The starting design was a nanobody modelled against a bacterial FHA domain-containing protein. All structures and binding effects described here were computed, and none was measured.

Target sequence: MRGRLIVQATQAVLPLPVGRSEVFIGREDPVSNVFPDIDLTDHGGDEGGVSRRHARIFVQGGQLYLEDLNSTNFTYVNQQKLTPGQPHPLSNGDEIRFGRVKLTFSM

Starting nanobody: QVQLVESGGGLVQPGGRLRLSCAASGFSGPLRTVQWYRQSPGTERELVAAINNRIGVTDYGDSVKGRFTISRDNAKTTVYLEMNSLKPEDTATYYCSAVVRGKLYWGRGTQVTVSS

Predicted starting complex, target first:
């Protein structure tokens, strides 16, 4: 997959891995051996209520999708709350919020 | 207190190469979220390269893709930008930035000048 998430508060760049069809988003928990592909721990994940396994981005039919993995504090795209387990298509410029952490998706 | 220090800039001819380094002081852990930006006078800063995550996922600006490579040392305390096939358009001040515990830090910049 291709693209990046940009943390709105800091403008930090979180690239999506090339050659992967699925990535997991959340905050890390070494005690439980949880290490997300997109790790929001250093980007306000604890304070913003990001779950350890919060969401995933995956490719299907050449399209990127975002799916909430039944997170505690929800996933929003352009201020619209996602239904857990229901893929939502991602477009360039989409505003994404995991709990209280805000990002922009850019291709 | 955390300070980012860039080094390795200088004057180089077109087609040449340079290696920039970025290291932190006041912080002894690995740098997981690092990006290089550049800025020429009268322009906005532009993303050059980024490296993130434990496994080192990378990203590049379109104008440098295929010519520049971002990497880290084994300890992940120093981040490098290897710049090959340099062009006059690459002339800029290059800044390292990193997020440490939710705060963005910037280095003071290192000048790269590509001129014959």

Residues are numbered sequentially along each chain, rather than by an antibody scheme. The binder lay along the target strand running from Q11 to P15. Its Q35 and Y37 made hydrogen bonds to that strand's backbone, while its L47, A50, N52 and V57 covered target V13, L14, P15 and P17. On one side, binder D59 paired with target R4. On the other, the binder met a set of acidic loops, where its R32 paired with target E28 and its T33 and V99 rested against target H43. Each trial was compared with the working design, meaning the best design up to that point.

The first trial changed D to I at position 59 in CDR2, where the aspartate lay against target R4 and P15 and formed a salt bridge with R4. Computed binding went down. Isoleucine still touched both residues but could not pair with the arginine's charge, which was the likely cost.

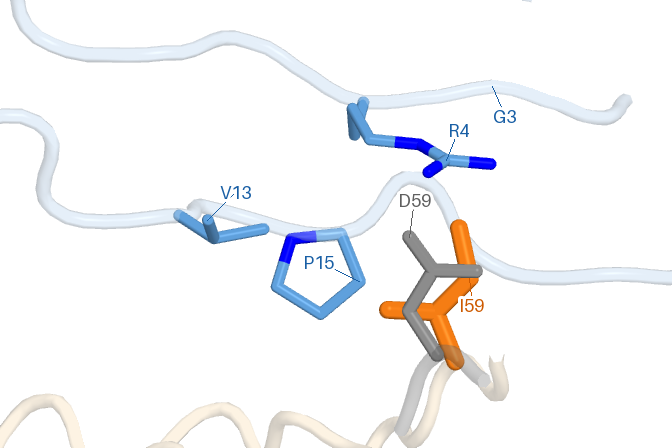
D to I at position 59 beside target R4, V13 and P15, with the old side chain gray, the new one orange and target residues blue. The close-ups each come from a single predicted structure, whose polar contacts are dashed; the description keeps to bonds found in a majority of the models.

Trial 2 changed V to R at position 99 in CDR3, whose valine nestled against target A12 and H43. The mutant scored far below the working design. It could not be placed reliably on the target, so its contacts are unknown, but a long, charged side chain may not fit where the compact valine sat.

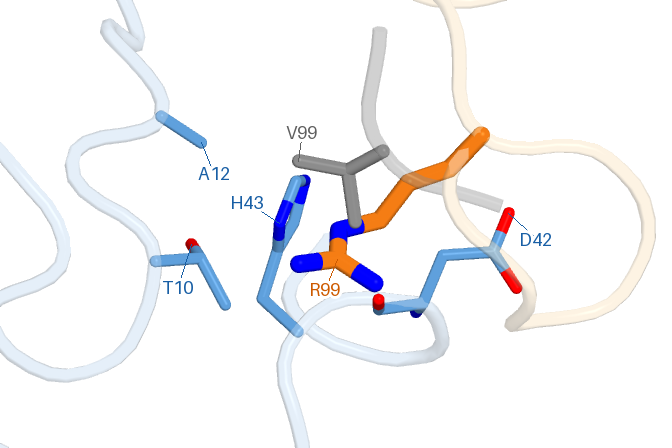
V to R at position 99, with target T10, A12, D42 and H43.

In trial 3, the mutation was D to E at position 59, lengthening the side chain that paired with target R4. Predicted binding hardly moved. Glutamate preserved the salt bridge and the contact with target P15, suggesting that the charge mattered more than the exact reach. The working design kept its aspartate.

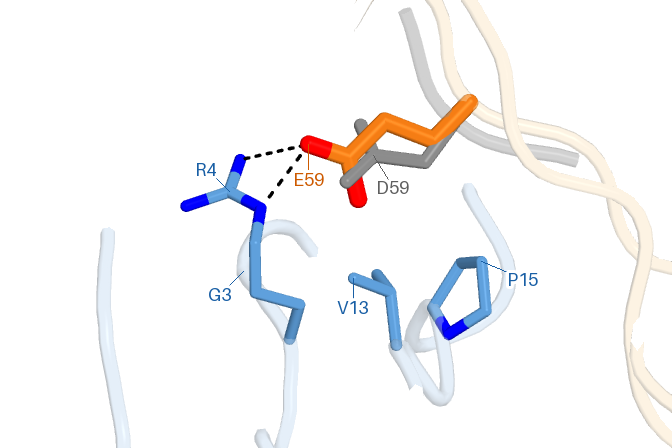
D to E at position 59, with target R4, V13 and P15.

Trial 4 introduced N to Y at position 52, a CDR2 site resting on target L14 and P15. The variant ranked about level with the working design and was not kept. Tyrosine held those contacts, reached target I38 and made a hydrogen bond to the backbone of target D39. Binder D59 meanwhile lost its packing against target R4, which may have offset the gains.

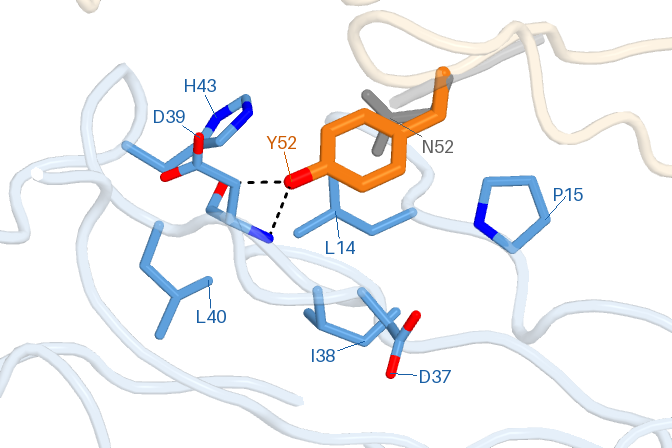
N to Y at position 52, with target L14, P15, I38 and D39.

Next came T to V at position 58 in CDR2, where threonine only grazed target P15. Computed binding stayed much the same, and threonine remained. Valine was just as peripheral, so exchanging a hydroxyl for a methyl group probably changed little that the target encountered.

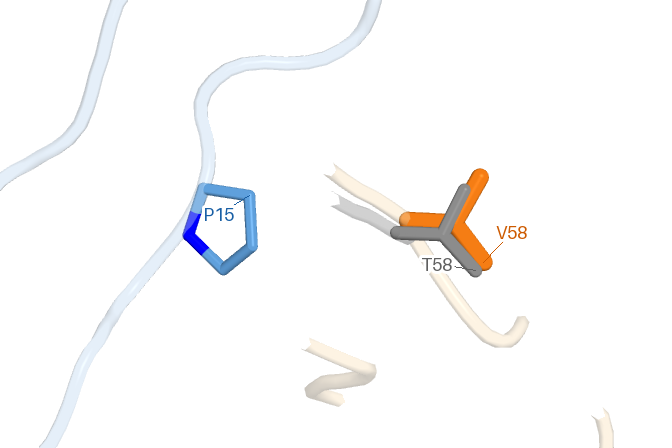
T to V at position 58, with target P15.

Trial 6 changed D to S at position 59, the binder's partner for target R4 and a neighbour of target P15. This mutant underperformed in silico. Serine still touched P15 but lost both the packing and the salt bridge with R4. A small polar group was apparently no substitute for a carboxylate.

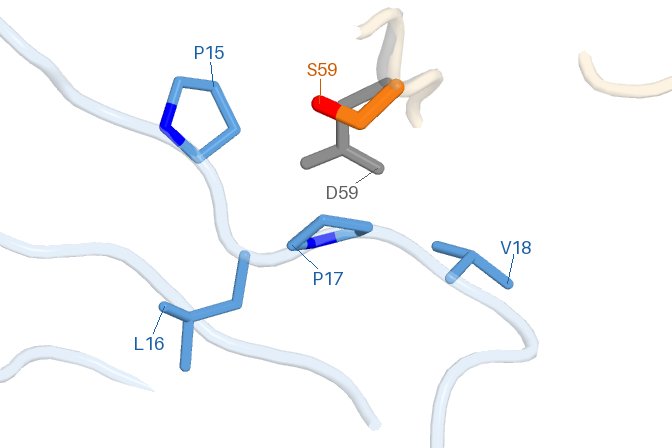
D to S at position 59, with the old binder overlaid on the new pose, near target P15, L16, P17 and V18.

Trial 7 made the mutation Q to Y at position 35 in CDR1, where glutamine formed a hydrogen bond to the backbone of target V13. It ranked worse. Tyrosine also bonded to that backbone and lay against V13, and binder R32 gained contact with target D42. However, binder T33, A50 and D59 lost their packing on target H43, V13 and R4, respectively. The bulky ring may have nudged the surrounding surfaces apart.

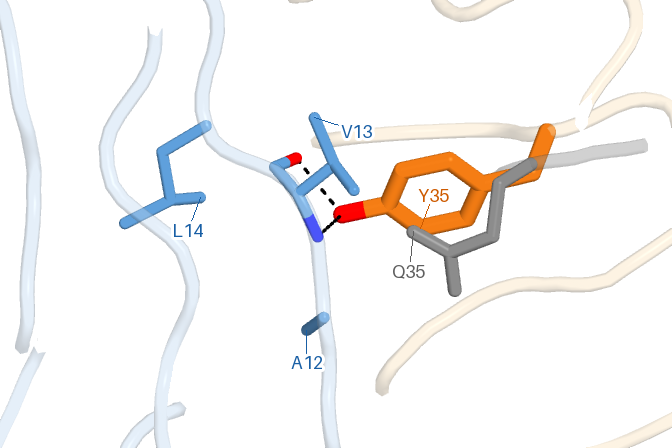
Q to Y at position 35, with target A12, V13 and L14.

In trial 8, T to S at position 33 altered a CDR1 residue that both leaned on target H43 and formed a hydrogen bond with it. The prediction was essentially unchanged, so threonine stayed. Serine gave up the packing but kept the bond, and binder R54 gained a salt bridge with target D39. The hydroxyl thus appeared more important than the methyl group.

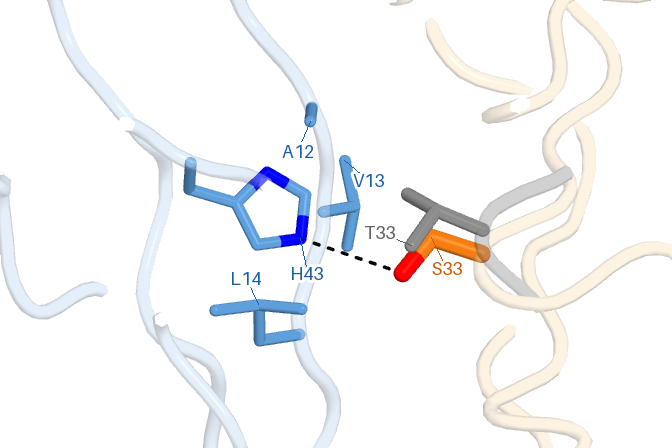
T to S at position 33, with target A12, V13, L14 and H43.

Trial 9 changed V to Y at position 99, again replacing the valine beside target A12 and H43. Computed binding fell sharply. As with arginine, no trustworthy arrangement of the complex emerged. That a charged and an aromatic side chain fared alike suggests a shortage of room, although there were no contacts to confirm it.

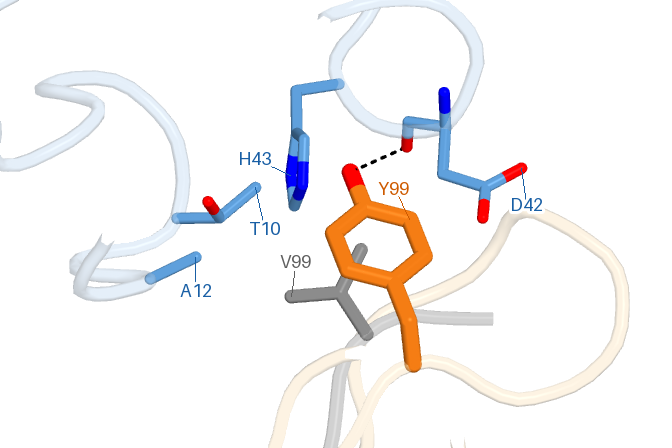
V to Y at position 99, with target T10, A12, D42 and H43.

Trial 10 introduced G to L at position 102 in CDR3, where glycine made only glancing contact with target T10 and D42. The mutant outperformed the working design in silico and replaced it. Leucine settled against target D42 and H43, and binder Q35 gained packing on target V13. That second change had also appeared in variants that brought no benefit, so the likelier explanation was that leucine covered loop surface the glycine had left open.

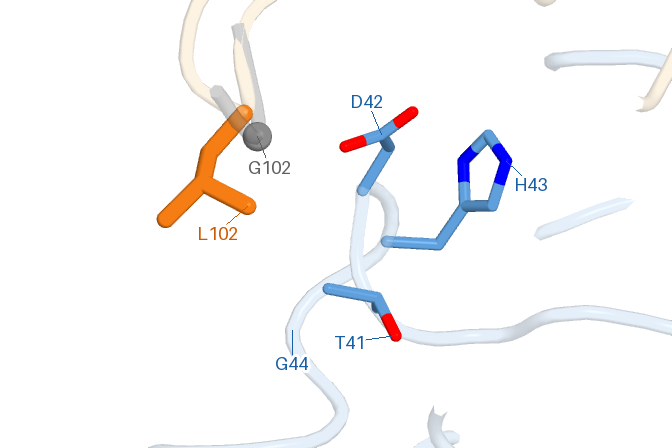
G to L at position 102, with target T41, D42, H43 and G44.

With binder L102 in place, trial 11 changed N to L at position 52, whose asparagine now rested only on target L14. The mutation was predicted to improve binding and was carried forward. Leucine contacted both target L14 and P15. Binder R32 added salt bridges with target D39 and D42, and binder I55 met target D37, although binder N53 lost its hydrogen bond to the D37 backbone. A nonpolar side chain of moderate size probably suited this hydrophobic patch better than asparagine or the larger tyrosine, though tyrosine had been tried on an earlier design.

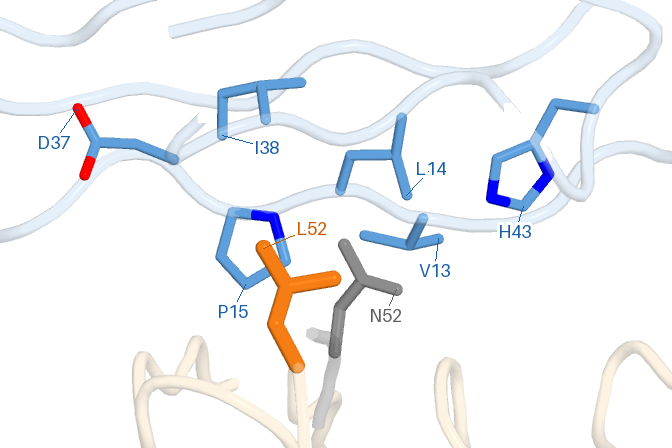
N to L at position 52, with target L14, P15, D37 and I38.

Trial 12 changed V to L at position 57 in CDR2, where valine lay across target P15, L16 and P17. The variant scored below the working design. Leucine touched the prolines but not L16, so its extra length bought no new partner. This rigid stretch of the target may have offered little space for a longer side chain.

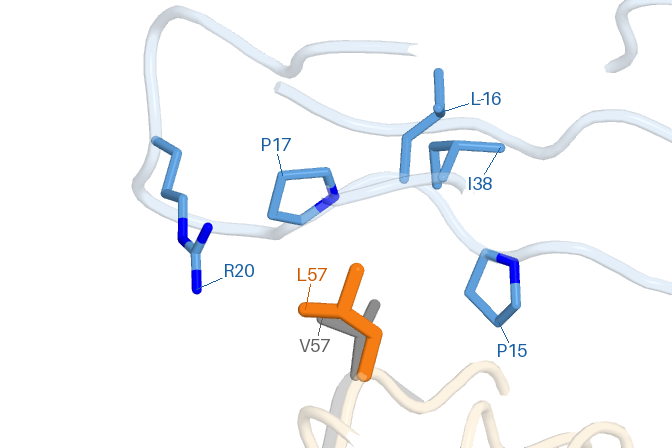
V to L at position 57, with target P15, L16, P17 and R20.

In trial 13, the mutation was R to E at position 32 in CDR1, whose arginine by now formed salt bridges with target E28, D39 and D42. Computed binding dropped steeply. Glutamate lost all those pairings and merely brushed D42. Placing a negative charge beside an acidic cluster probably added repulsion to the loss of attraction.

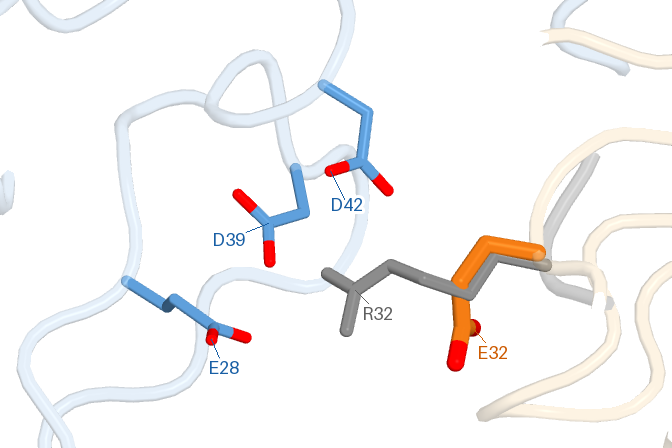
R to E at position 32, with target E28, D39 and D42.

Trial 14 changed D to Y at position 59, where aspartate still paired with target R4 and touched target P15. The change was predicted to impair binding. Tyrosine lay against both and made a hydrogen bond to R4, while binder K65 came close to the similarly charged target R2. As with isoleucine and serine, a neutral residue seemed unable to make up for the salt bridge.

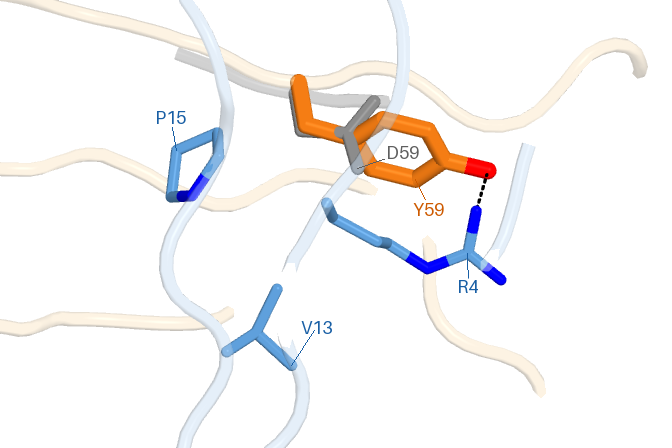
D to Y at position 59, with target R4, V13 and P15.

Trial 15 repeated T to V at position 58, now in the design carrying L52 and L102, with threonine still at the fringe of target P15. The two versions ranked about equally, and the mutation was left out. Valine again scarcely reached the proline, consistent with a minor role for this side chain.

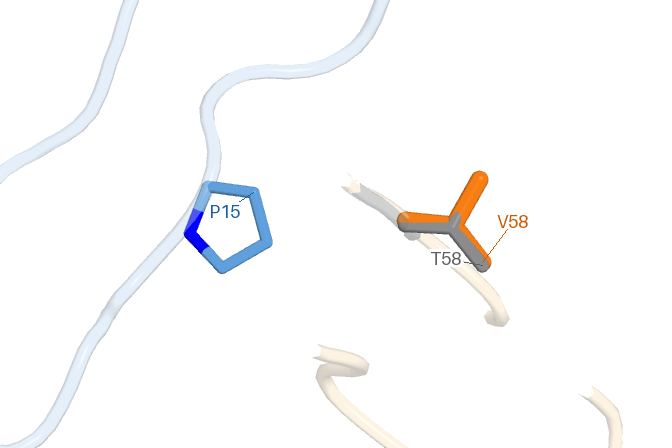
T to V at position 58, beside target P15.

Trial 16 made the mutation R to H at position 32, replacing the arginine that engaged target E28, D39 and D42. It ranked far worse than the working design. Histidine only skimmed D42, binder L102 lost contact with target H43, and binder K65 approached target R2. Histidine is shorter and mostly uncharged, so the result suggests that losing arginine's reach and positive charge was costly even without a charge reversal.

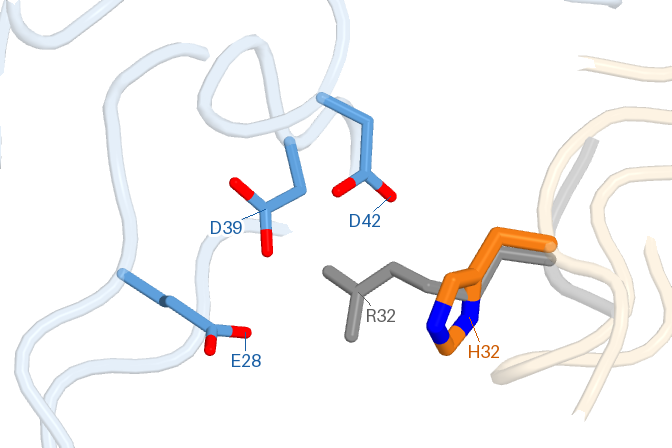
R to H at position 32, with target E28, D39 and D42.

Trial 17 changed T to I at position 33, where threonine now touched target L14 as well as H43 and retained its hydrogen bond to the histidine. The mutant underperformed by a wide margin in silico. Isoleucine kept the packing but lost the bond, and new contacts from binder R32 to target T41 and binder V99 to target T10 did not compensate. Since serine had been tolerated, the missing hydroxyl was the likely cause, perhaps along with the added bulk.

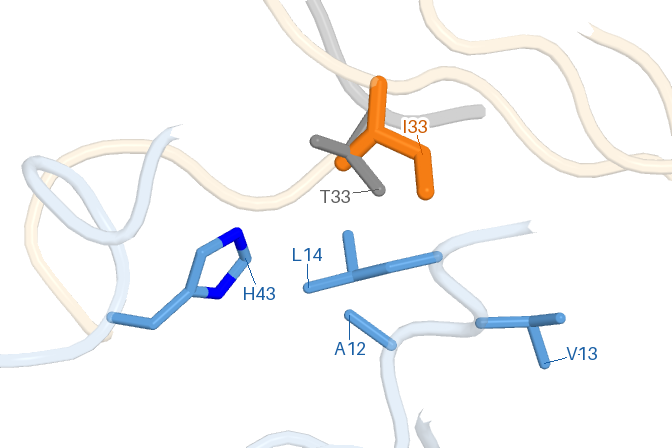
T to I at position 33, with target A12, V13, L14 and H43.

In trial 18, V to A at position 57 shortened the side chain lying over target P15, L16 and P17. Computed binding went up, and alanine joined the working design. Like leucine, it touched only the prolines, so the L16 contact could not explain their opposite outcomes. This time, however, binder A50 reached target P15, and binder R54 gained packing and a salt bridge with target D39. A smaller residue may have let CDR2 settle more closely, to the benefit of its neighbours.

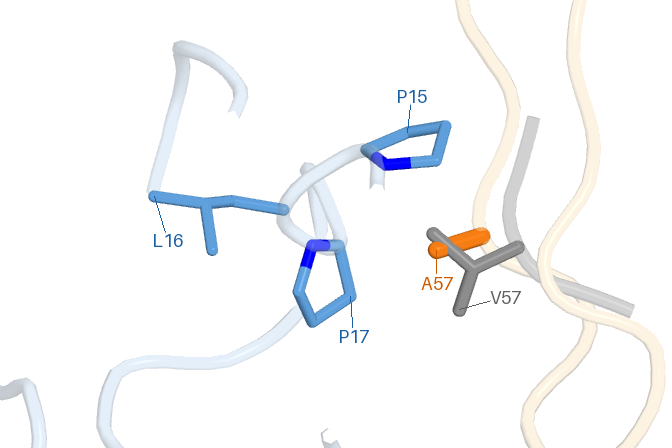
V to A at position 57, with target P15, L16 and P17.

Trial 19 changed R to N at position 101 in CDR3, a residue whose backbone made a hydrogen bond to target D42. Predicted binding held steady, and arginine was retained. Asparagine made the same bond, and a contact through the main chain presumably depended little on the side chain.

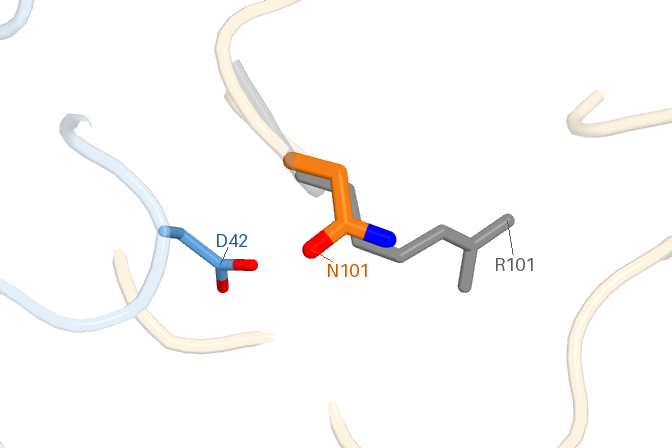
R to N at position 101, with target D42.

The best design overall was the one from trial 18, combining G to L at position 102, N to L at position 52 and V to A at position 57. It ranked far better than the starting nanobody in silico, and its interface was predicted with confidence.

Final nanobody: QVQLVESGGGLVQPGGRLRLSCAASGFSGPLRTVQWYRQSPGTERELVAAILNRIGATDYGDSVKGRFTISRDNAKTTVYLEMNSLKPEDTATYYCSAVVRLKLYWGRGTQVTVSS

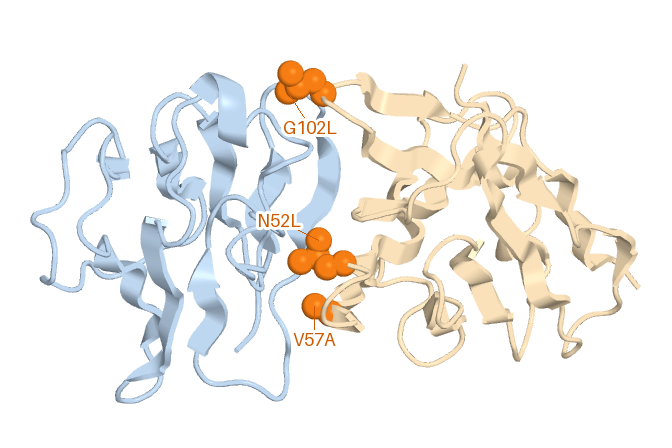
The whole final complex, with the target pale blue, the binder pale orange and the side chains that differ from the start shown as orange spheres.

Against this target, the predictions favored a binder that matched the charges on either side of a close-fitting, largely nonpolar centre. Binder position 32 called for arginine facing target E28, D39 and D42, joined in the final model by binder R54, which was never mutated. Position 59 called for aspartate or glutamate opposite target R4. Between them, the preferred residues were threonine or serine at 33 to bond with target H43, glutamine over tyrosine at 35, and compact valine at 99. Leucine suited position 52, over target L14 and P15, and position 102, against the target loop around H43, while a small alanine suited position 57 beside the target's prolines.

The changes to avoid, by the same predictions, were removing the charge at binder position 32 or 59, replacing the hydroxyl at 33 with hydrophobic bulk, and enlarging the side chain at 35, 57 or 99. Positions 58 and 101 were indifferent to the mutations tried. Extra contacts alone were a poor guide to computed binding, which rose only in designs that kept the charge pairs and the hydrogen bond to target H43 intact.